Mutating a minibinder against holo-[acyl-carrier-protein] synthase

The starting design was an 85-residue minibinder that had no well-defined position on its target, the holo-[acyl-carrier-protein] synthase of an unclassified Candidatus Omnitrophota organism. All structures here, and the effect of every mutation, were inferred by computation rather than measured.

Target sequence: MILGIGTDIIEIDRIQKAIERWGRSFLKHVFHDEEIRYAQKFKFPAQHFAARFAAKEAVYKAIGNNKHLGWKDIKILNDANGKPYCVLSDRKFKHKILISISHTRNYAVASAVIAA

Starting binder: MKFVGLYEADQPEKIAEAVREAKKEGEKKIVLPIRDRKYGTLVLYEVDLVKGEVTSAKALNPDIPEEELLETEAVKTIIEAAKEQ

Predicted complex (target, then binder):
């Protein structure tokens, strides 16, 4: 049963500009270290940060009424095949979270579905 | 420039407390990230604690004019707390 759906799109340039202005302080505030290490393996990390930001937003929207769910409470990781998946800090959350991410040169988009 | 927590726009007492605590710690300038449901995203506010002013407001998504962001209740709360004795 689908309990919630969320989607988000972001301009990669906005993430790039935040990184340029505030650097590692911005990154560590929004992203877990594991997410930062993953994105920084790539020649152009901003698109990977933007994708994770969009995915975090999509998950937040899909869950709905959780006013205490912050950016670092929603971790976006990759499995052995490179497929993105979501882990919440809240171990009491019992539903499945399914995500999908796509990006162009300029935009990252993510969708999230909460399933019972 | 120091980032101070993550706050919700509908929790003004926590925003005010964060500003007061940063002042007590001797910070002169901070970045205050606030999730604002009106805009559906995170807004990053730069706050000059010496002058009691918000000097920058940038939404990560979507692009919202800074002047509109500066007229929010969150900004009023920040300024009031920053100007308290």

Each variant was made from the incumbent, meaning the best design up to that point, and mutations always refer to the binder.

With G40A, predicted binding came out about equal to that of the starting design. The new methyl group, in the binder's second strand, only grazed target E57 and K61, and probably had little to offer those charged side chains. The starting design stayed as the incumbent.

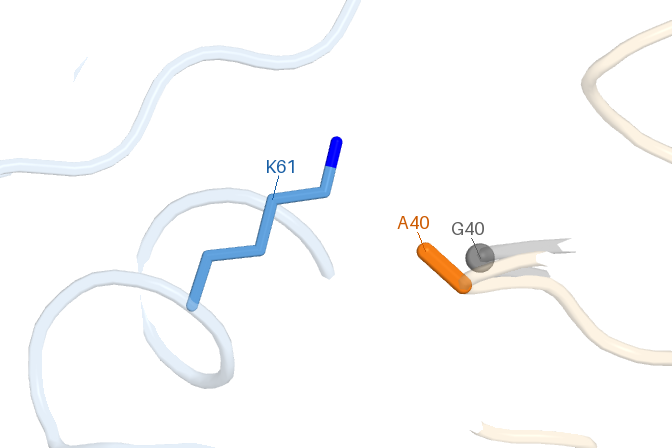
G40A beside target K61, with the old side chain in gray, the new one in orange and the target in blue. Here and below, any dashes link polar atoms that lie close in one sampled model; the description keeps to bonds found in a majority of the models.

When N61A was introduced, the computed verdict was improvement. The binder now had a defined position, with this loop alanine at the edge of target I9, I10, E11 and R14. Such faint contact did not explain the gain, but the variant became the incumbent.

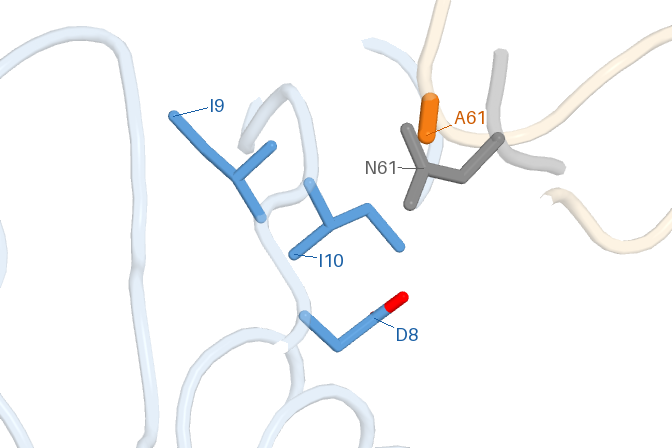
N61A near target D8, I9 and I10.

The modelled grip of the F3I plus Q11N variant loosened, and its placement became uncertain. Binder F3 had rested its ring against target W22, S25, F26 and H29, whereas Q11, also a loop residue, had only brushed target K67. Taking an aromatic ring out of that largely aromatic patch seemed the likelier cause, though the mutations were not separated.

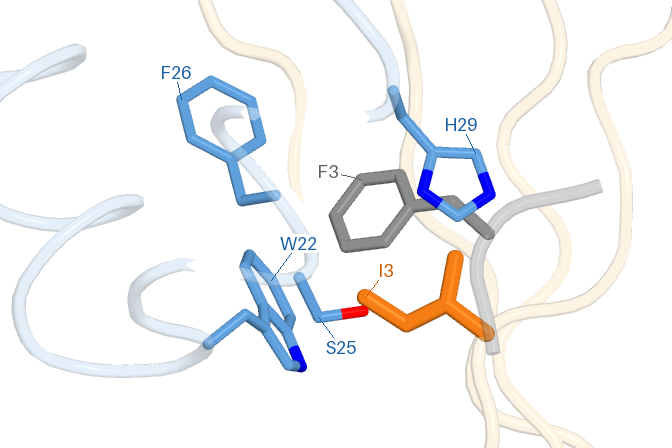
F3I with target W22, S25, F26 and H29.

The R35E plus L60E variant was predicted to be a far weaker binder than the incumbent, with no reliable placement. Binder R35, in the first strand, had formed a salt bridge with target E57, lain against Y60 and hydrogen bonded to the L69 backbone. Binder loop residue L60 had leaned on target R14 and F53. One glutamate would face a like charge and the other a nonpolar ring, so either could have done the damage.

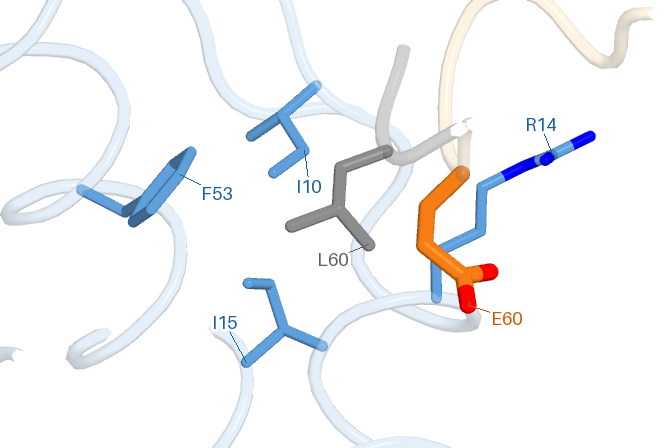
L60E laid onto the earlier design's pose, with target I10, R14, I15 and F53.

F3L with R35M gave a binder computed as likely looser than the incumbent, and it did not settle in any clear orientation. Leucine kept position 3 hydrophobic but lacked the ring that had met target W22 and F26. Methionine kept position 35 long but lacked the charge that had paired with target E57. Either loss could have contributed.

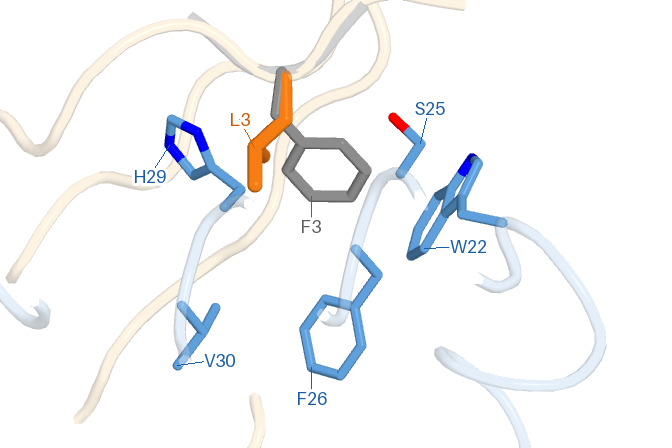
F3L superimposed on the earlier design's pose, with target W22, S25, F26, H29 and V30.

With F3I and A22M, predicted binding came out far weaker, and the binding mode was again unresolved. Binder A22, in the first helix, had made no consistent contact with the target. The repeated setback with F3I pointed toward the lost ring, although a bulkier residue at position 22 might also have disturbed the binder's own fold.

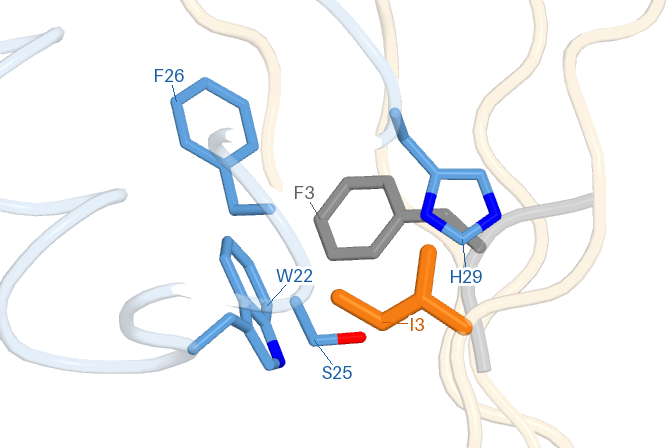
F3I against target W22, S25, F26 and H29.

When E46Q was introduced alone, the prediction was impaired binding. Binder E46, in the second strand, had made a salt bridge with target R21 and sat against W22, while the glutamine variant could not be placed with confidence. Glutamine is nearly the same size as glutamate, so the negative charge was probably what mattered.

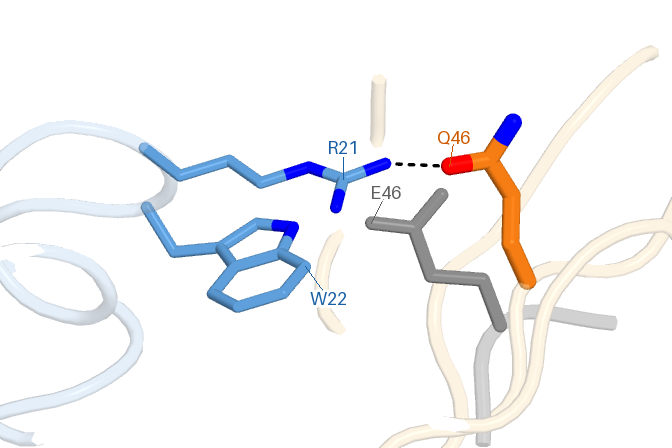
E46Q beside target R21 and W22.

The predicted grip of the K58Y plus A61N variant tightened greatly. Binder K58, in the third strand, had found no lasting partner, but tyrosine lay against target R14 and W22 and hydrogen bonded to R14, including its backbone. A neutral ring with a hydroxyl plausibly suited this cationic, aromatic surface better than another positive charge. The restored N61 hydrogen bonded to the backbone of target I9 and touched I10. Elsewhere, binder K14 reached target H68 and binder S56 bonded to target R21, while binder L42 left target F53.

This became the incumbent. Because A61N undid the earlier mutation, the design differed from the start only by K58Y, so its advantage over the start belonged to the tyrosine.

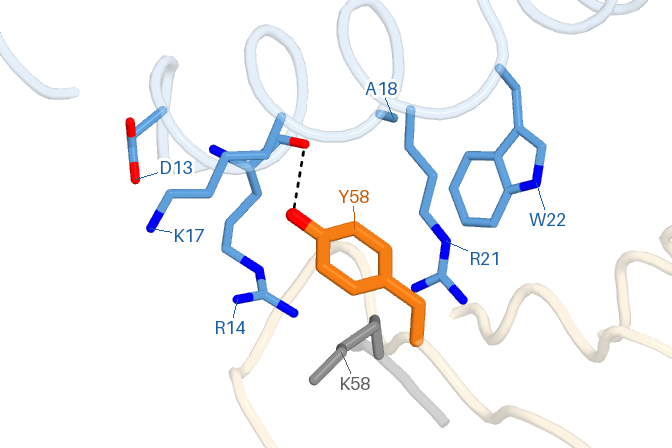
K58Y among target D13, R14, K17, A18, R21 and W22.

The Y39L plus L60M variant, built from that design, was the stronger binder in the prediction. Binder L60 had by then been touching only target F53, whereas the longer, more flexible methionine reached across I10, I15 and F53. Loop position 39 had no persistent target contact before or after. Better filling of the hydrophobic patch was the natural reading, though an indirect effect of Y39L remained possible. Both mutations were carried forward.

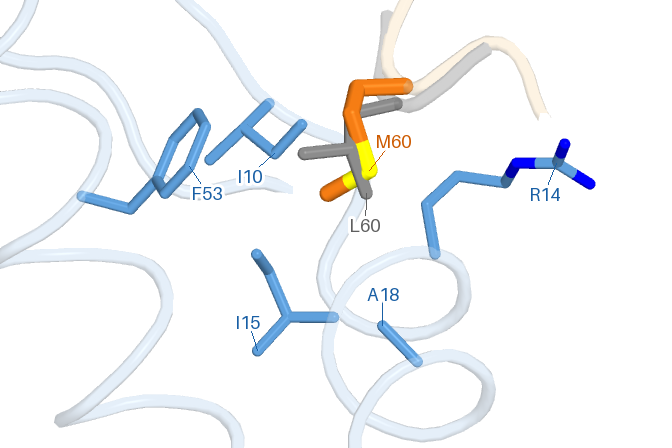
L60M with target I10, R14, I15, A18 and F53.

L42R with M60Q was computed as likely to bind far more loosely than the new incumbent. In the second strand, arginine kept the leucine's contact with target W71 and added salt bridges to D8 and E57. Glutamine hydrogen bonded to target D8 but gave up I10, I15 and F53. The new polar pairings apparently did not repay the lost hydrophobic contact, or the cost of stripping water from polar groups.

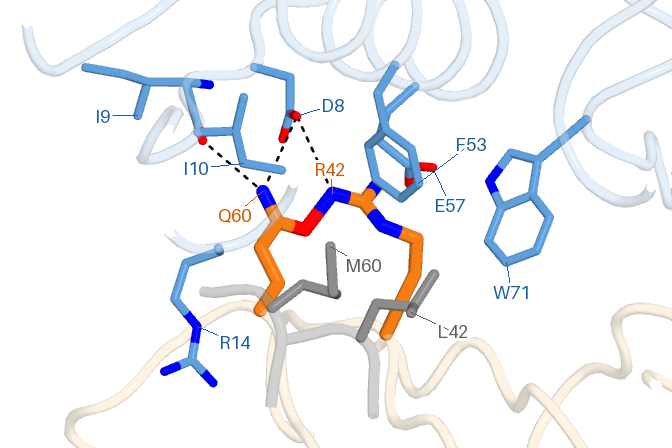
M60Q and L42R with target D8, I9, I10, R14, F53, E57 and W71.

With R35Q and A59Y, modelled binding came out far weaker. Glutamine reduced the salt bridge with target E57 to a hydrogen bond. Position 59, in the third strand, kept its backbone hydrogen bond to target R14 and gained nothing from the ring. Binder M1, K14 and Y58 lost hydrogen bonds to target S25, H68 and R14, respectively, and extra packing by binder R37 and M60 evidently did not compensate.

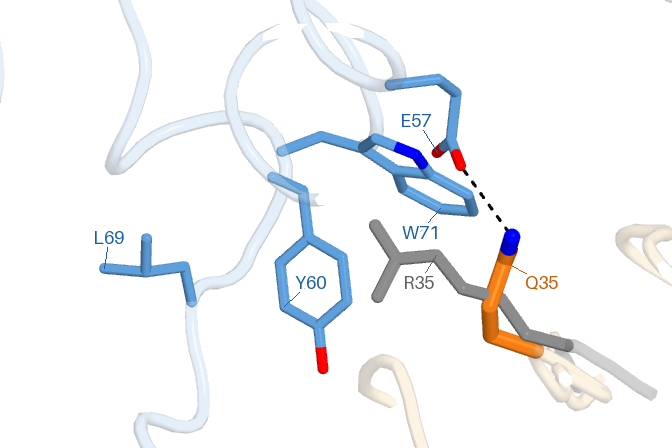
R35Q beside target E57, Y60, L69 and W71.

When P33W and Y58E were introduced, the computed verdict was severe impairment. In the first strand, tryptophan traded the proline's contact with target W71 for W22, F26 and F53. Glutamate formed a salt bridge with target R14 but lost the tyrosine's packing against R14 and W22. Binder M1 and G5 also lost their backbone hydrogen bonds as other contacts shifted. The missing tyrosine ring or crowding by tryptophan could each have been responsible.

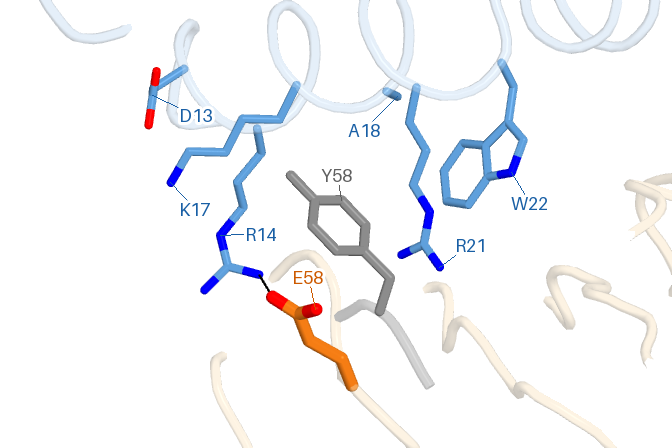
Y58E among target D13, R14, K17, A18, R21 and W22.

The expected grip of the L6A plus Y58N variant loosened sharply. Binder loop residue L6 had covered target G70 and W71, and alanine reached only W71. Asparagine merely skimmed target W22 and no longer held R14, while binder K14 and S56 lost their hydrogen bonds. This fitted the idea that position 58 needed a large ring, though both side chains had shrunk together.

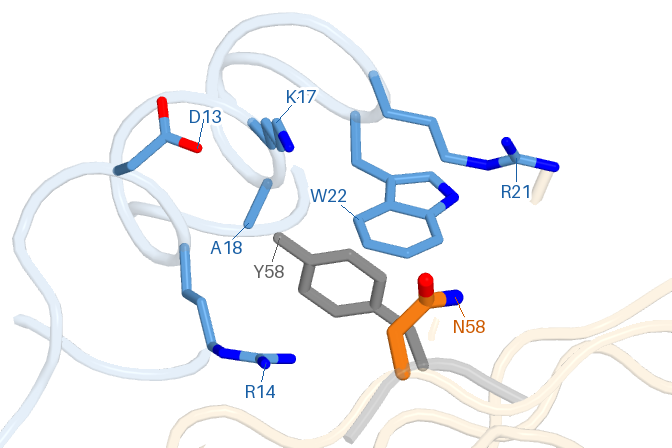
Y58N with target D13, R14, K17, A18, R21 and W22.

The R35L variant was predicted to be a weaker binder than the incumbent. Leucine still lay against target Y60 and added W71, but the salt bridge to E57 was gone. Other contacts moved too, with binder P33 shifting from target W71 to H29. As a single mutation, this was the cleanest evidence that hydrophobic contact did not replace what arginine supplied here.

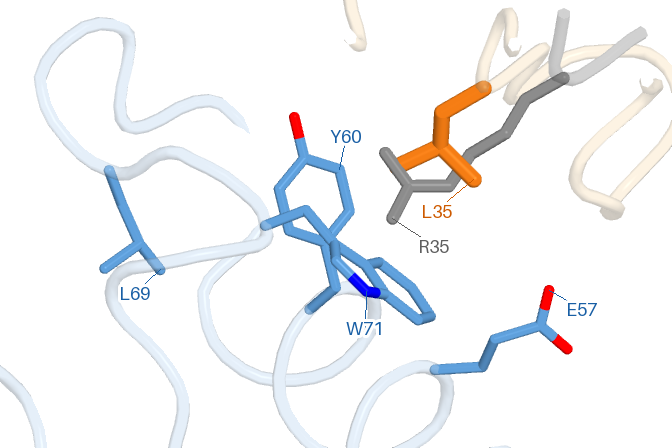
R35L near target E57, Y60, L69 and W71.

L6V with A59E was computed as likely on par with the incumbent. Valine preserved the contacts with target G70 and W71, and position 59 still bonded to target R14 through its own backbone, which probably explained the tolerance. New hydrogen bonds from binder R35 and N61 to the backbone of target L69 and E11 brought no clear benefit, and the mutations were not kept.

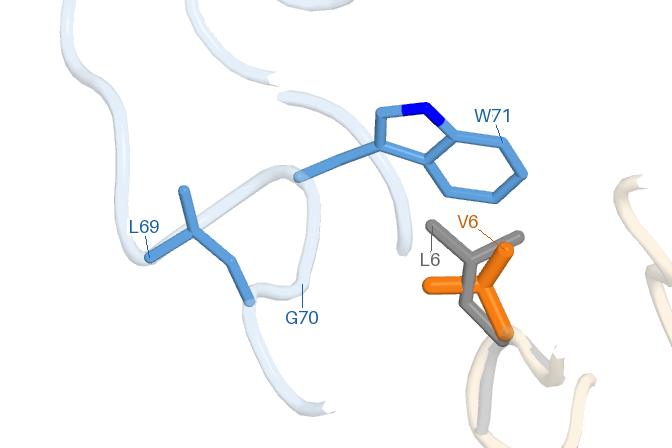
L6V beside target L69, G70 and W71.

With R35I and N61L, predicted binding came out far weaker. Isoleucine held neither target E57 nor Y60. Leucine, lacking the asparagine's amide, lost the hydrogen bond to the target I9 backbone and only grazed I9 and R14, while neighbouring binder M60 slipped off target I10. Weakening separate parts of the interface at once may have accounted for the size of the drop.

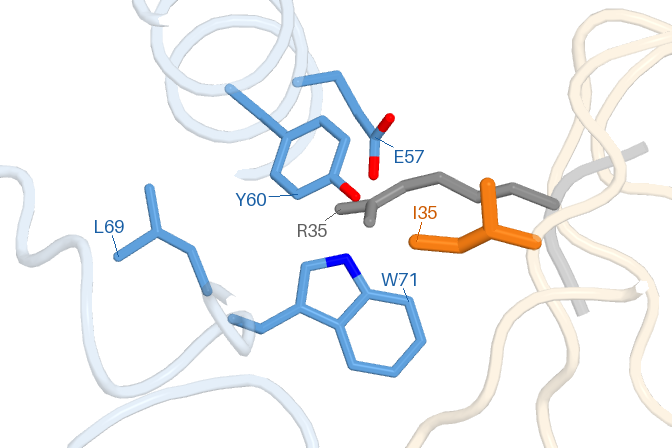
R35I with target E57, Y60, L69 and W71.

When R35S and L39G were introduced, the modelled result was impairment. Serine was presumably too short to reach target E57 or Y60, and position 39 still had no regular partner. Binder R37 moved against target Y60, and binder M60 picked up target A18 and F26, without making up the difference. The lost arginine was the likelier cause, although glycine may also have made the loop more flexible.

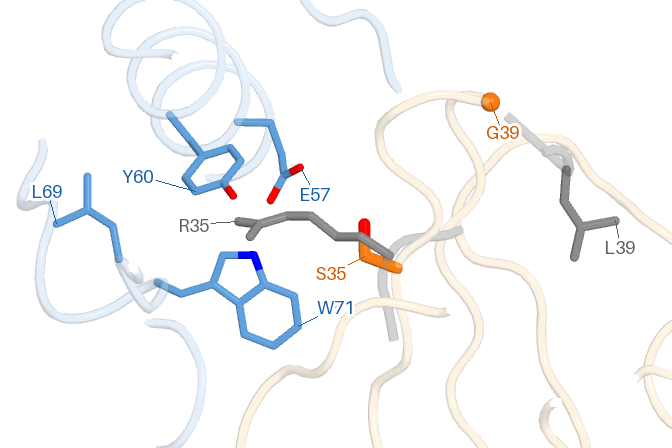
R35S and L39G with target E57, Y60, L69 and W71.

The best design overall carried Y39L, K58Y and L60M. It was predicted to bind far better than the start, with a confidently modelled interface.

Final binder: MKFVGLYEADQPEKIAEAVREAKKEGEKKIVLPIRDRKLGTLVLYEVDLVKGEVTSAYAMNPDIPEEELLETEAVKTIIEAAKEQ

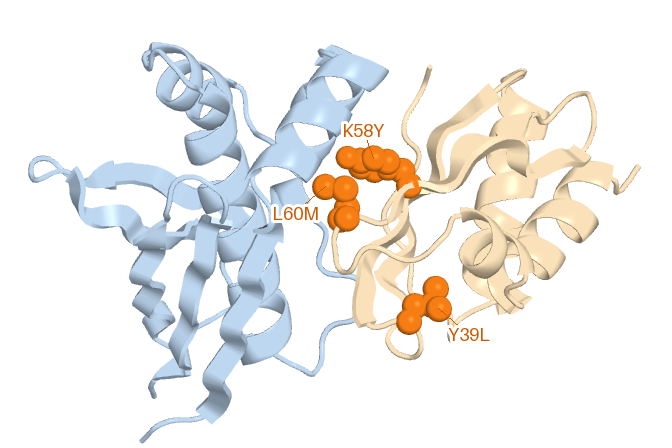
The whole final complex, with the target in pale blue, the binder in pale orange and the side chains changed by Y39L, K58Y and L60M as orange spheres.

For this target, the predictions favored aromatic and hydrophobic contact flanked by matched charges. The best-supported choices on the binder were tyrosine at 58 against target R14 and W22, arginine at 35 against target E57 and Y60, and glutamate at 46 against target R21 and W22. Paired mutations gave less direct support for phenylalanine at 3 in the patch around target F26, and for methionine at 60 across target I10, I15 and F53. Asparagine at binder position 61 supplied a hydrogen bond to the target backbone, and either leucine or valine at 6 covered target G70 and W71.

The predictions went against variants that removed the charges at binder positions 35 and 46, took the rings from 3 and 58, or put a polar side chain at 60. They favored keeping those anchors, even over variants that offered new salt bridges in exchange.